Substitutions in a minibinder against ribosomal protein uL23

The target was bacterial uL23, a protein of the large ribosomal subunit. Its binding site spanned a beta sheet and neighbouring helices, with a hydrophobic patch bordered by basic side chains, exposed backbone and a few acidic groups.

Target sequence: MKKYVSDIIVKPLITEQIASMNRDNCYVFEVKPDSTKNEIRDAIQKFFKVKVKNVRTSTKPGKSVSSKGGRPTGRTKKQKKAFITLKEGKIELI

Starting binder, 63 residues: SPEEEALMLRRIDELRSMILAFFAAGEPEGEESPDDRAFNRIANEWLDLIEEVERRRAAAAHQ

Backbone model:
Amino acid sequence: MKKYVSDIIVKPLITEQIASMNRDNCYVFEVKPDSTKNEIRDAIQKFFKVKVKNVRTSTKPGKSVSSKGGRPTGRTKKQKKAFITLKEGKIELI
Amino acid sequence: SPEEEALMLRRIDELRSMILAFFAAGEPEGEESPDDRAFNRIANEWLDLIEEVERRRAAAAHQ
């Protein structure tokens, strides 16, 4: 059974600084922490109909969050980001 | 402060160049190579600084 894009890709990251990398065909996505480089490659290629050149990932442990009068109430979940470069095509995130 | 943001943006640009250099070197096999750990540190700093710039700009817009 094939995984759906929603099982791999959470959302694109869109800021001014990240958008500047899109000119170099480099795109950044938040992905599920248990996803692999191959799963990410396949999901991106299928959903955006592009050819992916490289996939690199970064993983960050959860951080404490403060709320309710400044007292820490928990930790954010582990986050994984995927850095994608393309052989062909462009991804329009607007 | 404008001076602090300028320093952060300069560092963001330096880290961007390092990230692009990793792509020029290619994709290593597997998930946990020493190269993946080096990329992880640089990428996390880059993303953290971007997030901090956006946080400070949002706070300043409310002043």
């Amino acid at each position: 059974m094939k995984k759906y894009v929603s099982d791999i890709i959470v959302k694109p990251l869109i800021t001014e600084q990240i958008a500047s990398m899109n000119r170099d065909n480099c795109y950044v996505f938040e992905v599920k922490p248990d996803s692999t480089k191959n799963e990410i490659r396949d999901a991106i290629q299928k959903f955006f109909k592009v050819k992916v050149k490289n996939v690199r990932t970064s993983t960050k442990p959860g951080k404490s969050v403060s709320s309710k009068g400044g007292r820490p109430t928990g930790r954010t979940k582990k986050q994984k980001k995927a850095f994608i470069t393309l052989k062909e095509g462009k991804i329009e995130l607007i | 402060s404008p001076e602090e943001e300028a320093l952060m943006l300069r560092r963001i640009d330096e880290l961007r160049s390092m990230i692009l250099a990793f792509f020029a070197a290619g994709e290593p096999e597997g998930e946990e190579s020493p190269d993946d750990r080096a990329f992880n540190r640089i990428a996390n700093e880059w993303l953290d600084l971007i997030e901090e710039v956006e946080r400070r700009r949002a706070a300043a817009a409310h002043q």

The binder laid two helices over target Ile18, Met21 and Phe83, while the loop between them ran past target Lys37, Arg41 and Arg56. All structures and binding outcomes here were computed, and none came from measurement. Each mutant was made from and compared with the reference, meaning the best design so far, initially the starting binder.

1. With L9V, F23A and E27R, predicted affinity was essentially unchanged. In the binder's first helix, Val9 lost a marginal contact, and Ala23 kept the backbone hydrogen bond to target Asn54 but shed the ring's packing against Cys26, Arg56 and Phe83. In the loop, Arg27 gave up a salt bridge to target Arg41 and sat near positive charges. The contacts did not explain why these losses cost so little.

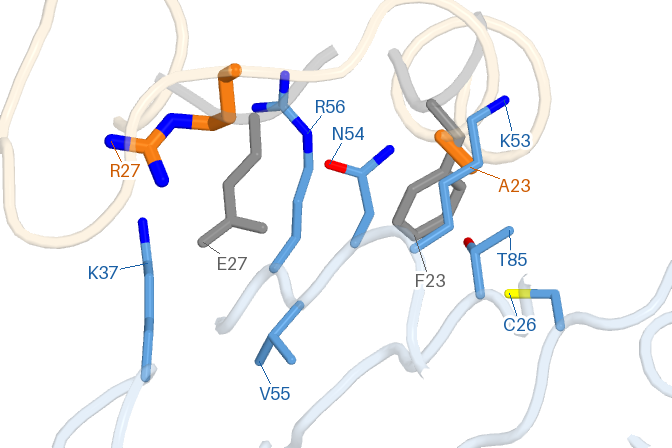
E27R and F23A near target Cys26, Lys37, Asn54 and Arg56, with old side chains gray, new ones orange and target residues blue. Each close-up shows one of several predicted models, with close polar atoms joined by dashes; only those that persist from model to model count as bonds in the text.

2. E27Y, A43L and E54S caused a large predicted loss. Binder Tyr27 lay against target Arg56, without the glutamate's links to Arg41 and the Val55 backbone. In the second helix, Leu43 still met target Phe83, and position 54 stayed peripheral. Backbone hydrogen bonds from binder Phe22 and Gly26 to target Arg56 vanished, suggesting that added bulk had shifted the binder.

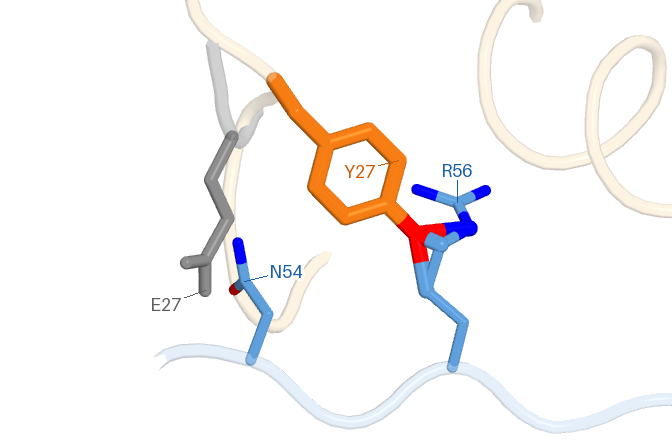
E27Y beside target Asn54 and Arg56, with the old binder laid onto the new pose.

3. The mutant carrying A43E, N44T and R57M was predicted to bind worse. Binder Glu43 gained a hydrogen bond to target Ser58, but Thr44 lost the asparagine's bonds to Ser58 and the Thr59 backbone, and Met57 dropped the salt bridge to target Glu16. Placing a carboxylate against target Phe83 may also have carried a cost for stripping away its water.

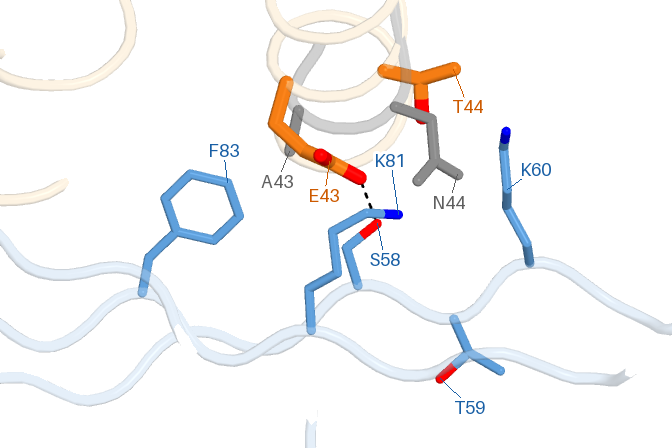
A43E and N44T with target Ser58, Thr59 and Phe83.

4. The modelled interface deteriorated with P28Q, F39Q and D48Q. Binder Phe39, in the second helix, had covered target Arg56, Thr57 and Phe83; glutamine hydrogen-bonded to Arg56 but left the others. Gln28 lost the proline's contact with target Arg56, and Gln48 the salt bridge to Lys60. The new polar contacts probably could not repay the lost packing and charge pairing.

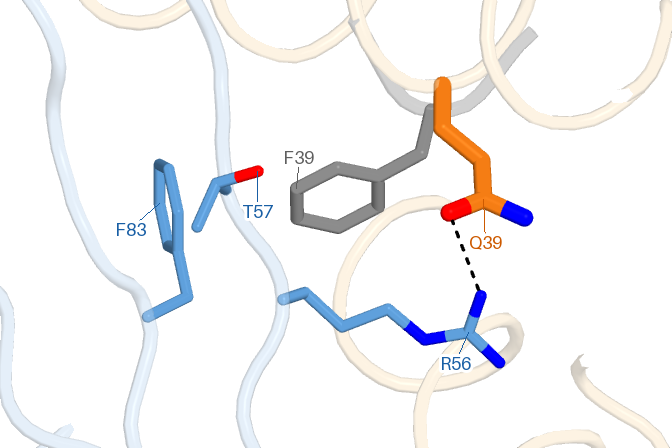
F39Q with target Arg56, Thr57 and Phe83.

5. Predicted affinity decreased with E27I, F39M and R57Q. Binder Met39 still reached target Arg56 and Phe83 but not Thr57, perhaps because a flexible chain covers less than a flat ring. Salt bridges from binder positions 27, 35 and 57 to target Arg41, Arg56 and Glu16, respectively, also disappeared, so the blame could not be assigned to one substitution.

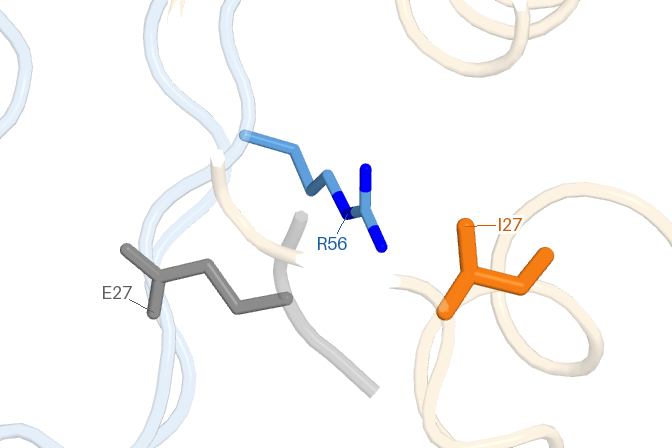
E27I beside target Arg56, with the old binder laid onto the new pose.

6. E27D and I50V were predicted to be tolerated, leaving the reference in place. The shorter binder Asp27 rested against target Asn54 instead of reaching Arg41 and Val55. Val50, in the second helix, kept contact with target Thr15 and Gln17 and added Ile18, so a smaller branched side chain seemed sufficient there.

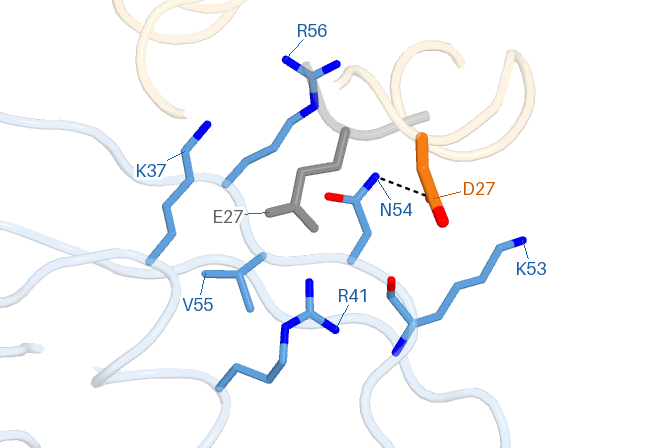
E27D with target Arg41, Asn54 and Val55.

7. Combining F22W, A43W and W46Y was predicted to be severely damaging. In the reference, binder Phe22 lay against target Arg56, Ala43 against Phe83, and Trp46 across Ile18, Met21 and Phe83. The mutant could not be placed reliably on the target, so its contacts were unknown. Tryptophan crowding a space occupied by alanine was a plausible cause.

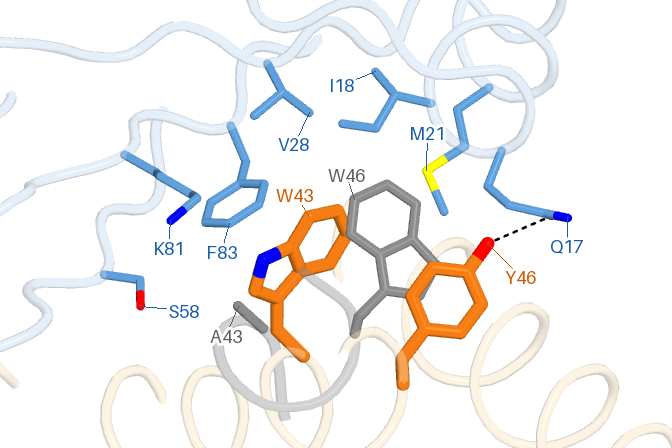
W46Y and A43W with target Ile18, Met21, Ser58 and Phe83.

8. F23L and L47H made little difference to predicted binding and were not kept. Binder Leu23 preserved most of the phenylalanine's packing, including target Cys26 and Phe83, along with the backbone bond to Asn54. In the second helix, His47 stayed against target Lys81 but left Phe83, suggesting that this part of the leucine's packing was dispensable.

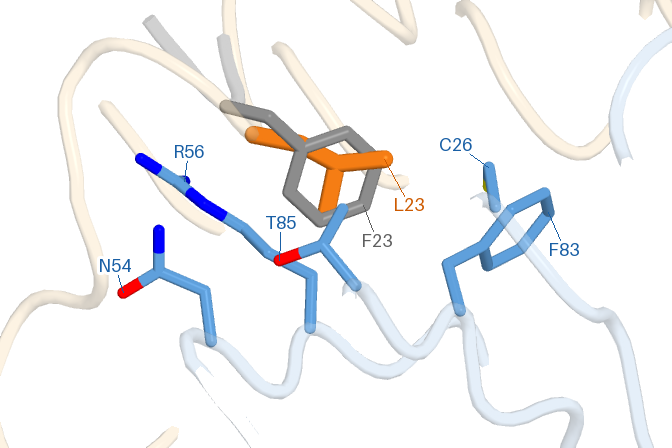
F23L among target Cys26, Asn54, Arg56, Phe83 and Thr85.

9. Predicted affinity decreased sharply with F39I and L47R. Both original binder residues had touched target Phe83, and the mutant had no dependable pose from which to read new contacts. Beta-branched isoleucine may have filled the ring's space poorly, while arginine would have brought positive charge close to target Lys81.

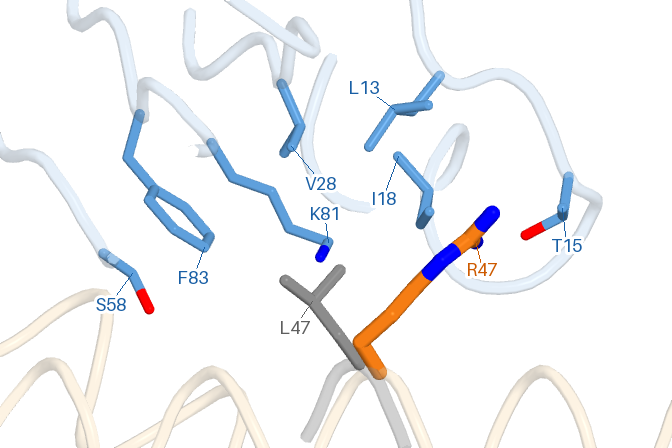
L47R with target Leu13, Ile18, Lys81 and Phe83.

10. The L20K and L47Y mutant was predicted to bind about as well as the reference, which stood. In the first helix, binder Lys20 exchanged packing against target Met21 and Asp24 for a salt bridge to Asp24. Tyr47 left target Phe83 but reached Leu13 and Ile18 while keeping Lys81. These trades appeared to balance.

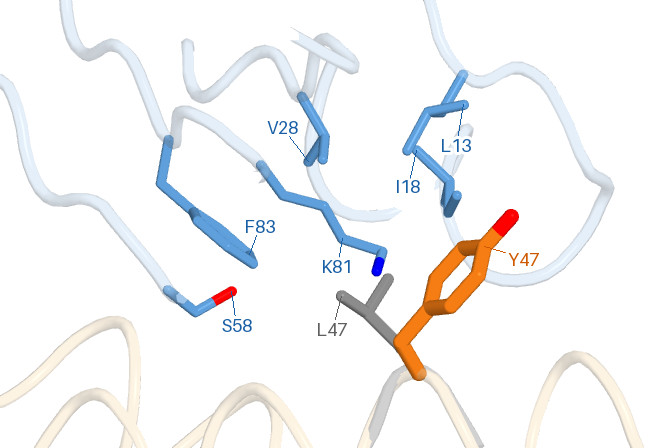
L47Y with target Leu13, Ile18, Lys81 and Phe83.

11. R16K and E27D brought neither a predicted gain nor a loss. Binder Lys16, in the first helix, reproduced the arginine's hydrogen bond to target Ser20, contact with Met21 and salt bridge to Asp24, as another long cation might. Asp27 paired with target Arg56 in place of Arg41, suggesting that this basic region offered alternative partners.

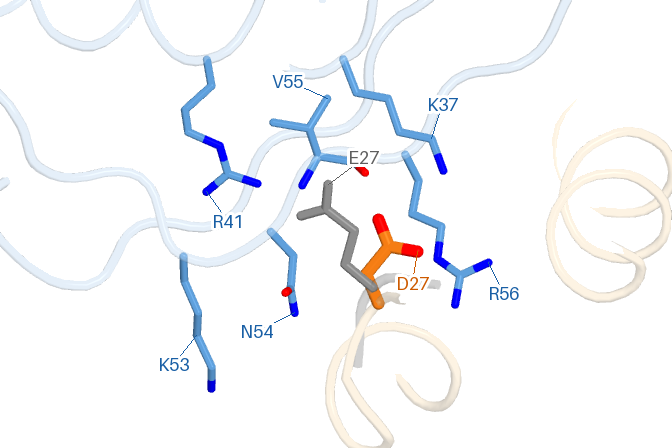
E27D with target Arg41, Asn54 and Arg56.

12. With E27S and A43L, the modelled interface deteriorated greatly. Binder Ser27 lost the bridge to target Arg41 and only grazed Asn54 and Arg56. Leu43 pressed against target Ser58 as well as Phe83, while binder Phe39, Asn44 and Leu47 lost contacts with the sheet. Since the Arg41 bridge had been lost harmlessly before, leucine wedging the helix away seemed the likelier cause.

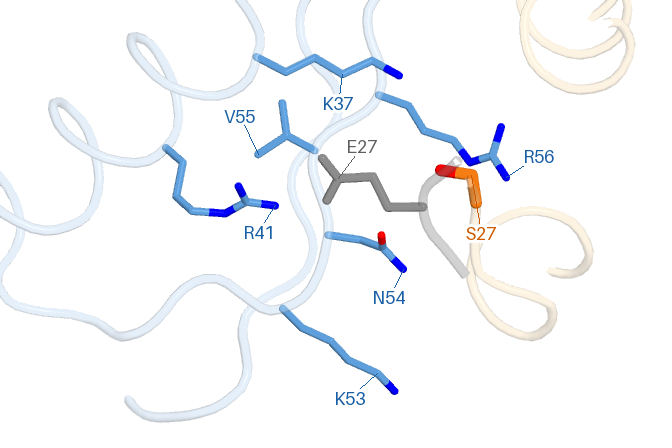
E27S with target Arg41, Asn54, Val55 and Arg56.

13. A43N and N44D were predicted to be damaging. Binder Asn43 hydrogen-bonded to target Ser58, but Asp44, lacking the amide's donor group, lost the bonds to Ser58 and the Thr59 backbone. As in mutant 3, binder Ile19 came off target Phe83 and binder Phe39 off Thr57, again consistent with a larger residue at 43 disturbing the fit.

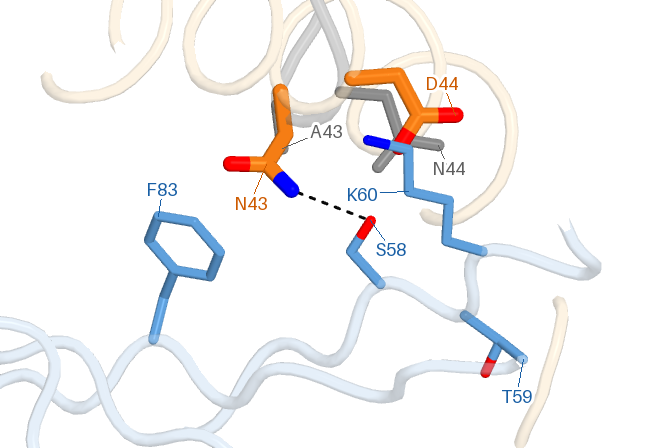
N44D and A43N with target Ser58, Thr59, Lys60 and Phe83.

14. Predicted affinity held steady with E31A and W46S, and the starting binder remained the reference. In the loop, Ala31 lost contact with target Thr36 and Lys37. Ser46 only brushed target Met21, where tryptophan had also covered Ile18 and Phe83. Nothing in the contacts accounted for the tolerance of so much lost packing.

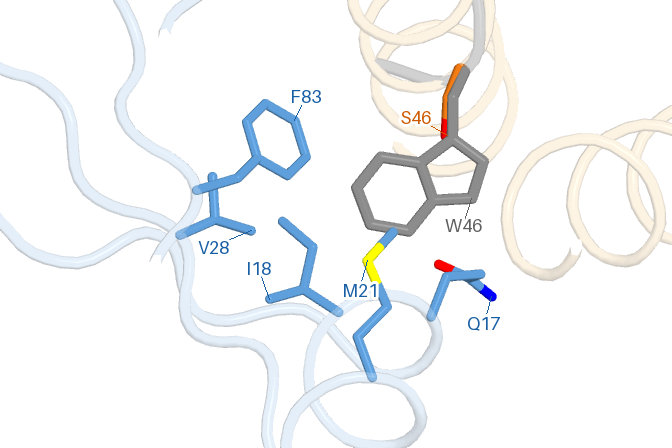
W46S with target Ile18, Met21 and Phe83.

15. The modelled interface improved with F23L, P28G and D35E, and this mutant became the reference. Binder Leu23 kept most of the earlier packing, Gly28 drew back from target Arg56, and Glu35 retained the salt bridge to it. Binder Asp36 switched from target Lys37 to Arg56, Glu31 paired with target Lys80, and Glu27 gained a backbone hydrogen bond to Lys37. Because F23L had been in a neutral mutant, a more flexible loop or a longer acid may have helped, though neither was isolated.

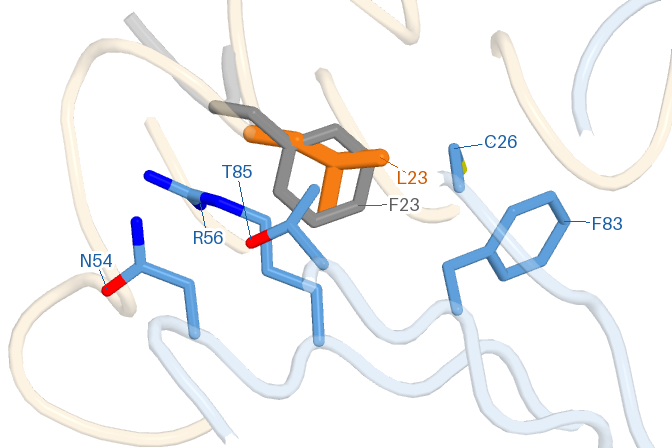
F23L with target Cys26, Asn54, Arg56, Phe83 and Thr85.

16. D36S and W46F were predicted to be advantageous, and both entered the reference. Binder Phe46 covered target Ile18, Met21 and Phe83 as tryptophan had, without reaching Val28. Ser36 gave up the salt bridge to target Arg56, which binder Glu35 still engaged. Contacts were lost rather than added, so they did not explain the gain; an easier fit for the smaller ring or less crowding of negative charges was possible.

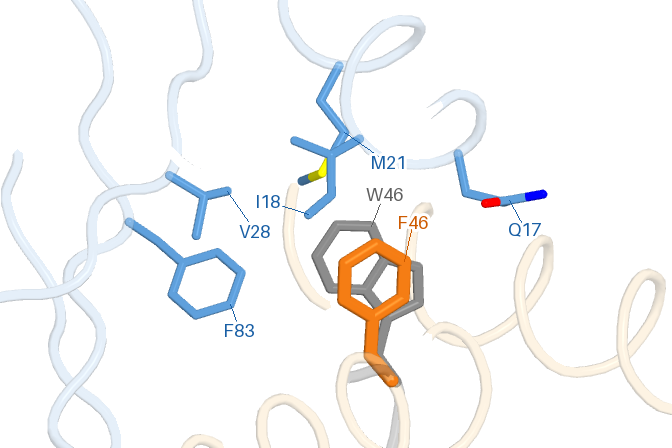
W46F with target Ile18, Met21, Val28 and Phe83.

17. E3A, E27D and I50V left predicted affinity about level and were not carried forward. Binder position 3 made no lasting target contact in either form. Asp27 this time kept the links to target Lys37, Arg41 and the Val55 backbone, although it packed less. Val50 lost target Ile18 but held Thr15 and Gln17, so the shorter side chains apparently did much the same work.

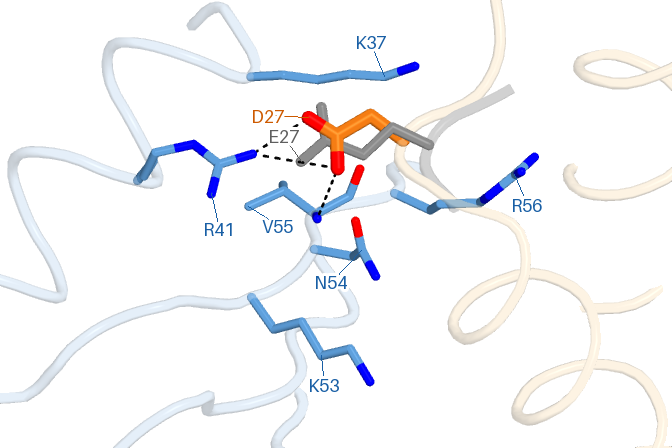
E27D with target Lys37, Arg41 and Val55.

The best design was mutant 16, which carried F23L, P28G, D35E, D36S and W46F. It was predicted to bind far better than the starting binder, with a confidently modelled interface.

Final sequence: SPEEEALMLRRIDELRSMILAFLAAGEGEGEESPESRAFNRIANEFLDLIEEVERRRAAAAHQ

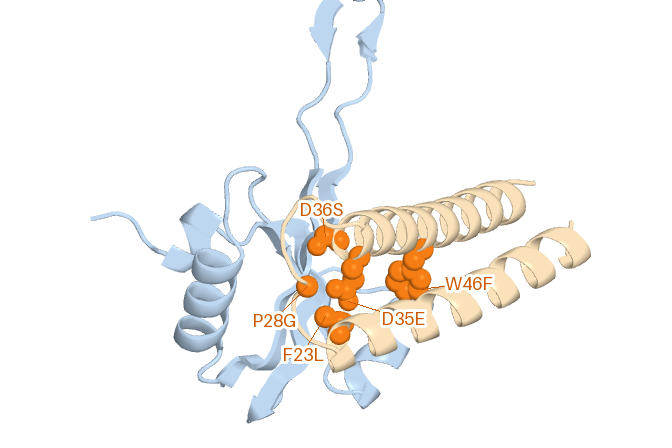
The final complex, with the target pale blue, the binder pale orange and side chains that differ from the start as orange spheres.

Overall, the predictions favored a close hydrophobic fit around target Phe83 and Met21, supplied by binder Ile19, Leu23, Phe39, Ala43, Phe46 and Leu47. The clearest preferences were for phenylalanine at 39 and a small alanine at 43: every mutant that replaced either fared worse, although each carried other substitutions. Leucine at 23 and phenylalanine at 46 belonged to the improved designs, yet both positions also tolerated small residues. Position 47 accepted histidine or tyrosine, whereas arginine appeared only in a large predicted loss.

Around that core, the favored design set binder Glu35 against target Arg56, Glu27 against Arg41, Asp48 against Lys60 and Arg57 against Glu16, with binder Asn40 and Asn44 bonding to the target Thr59 backbone. It also had glycine at 28 and serine at 36. Binder position 16 accepted either long cation, 50 accepted valine, and 27 tolerated aspartate and even arginine. Losses involving binder positions 27, 44 or 57 always coincided with a change at 39 or 43, leaving their own importance uncertain. Above all, the predictions argued against removing the ring at 39 or enlarging 43, even when doing so added a hydrogen bond.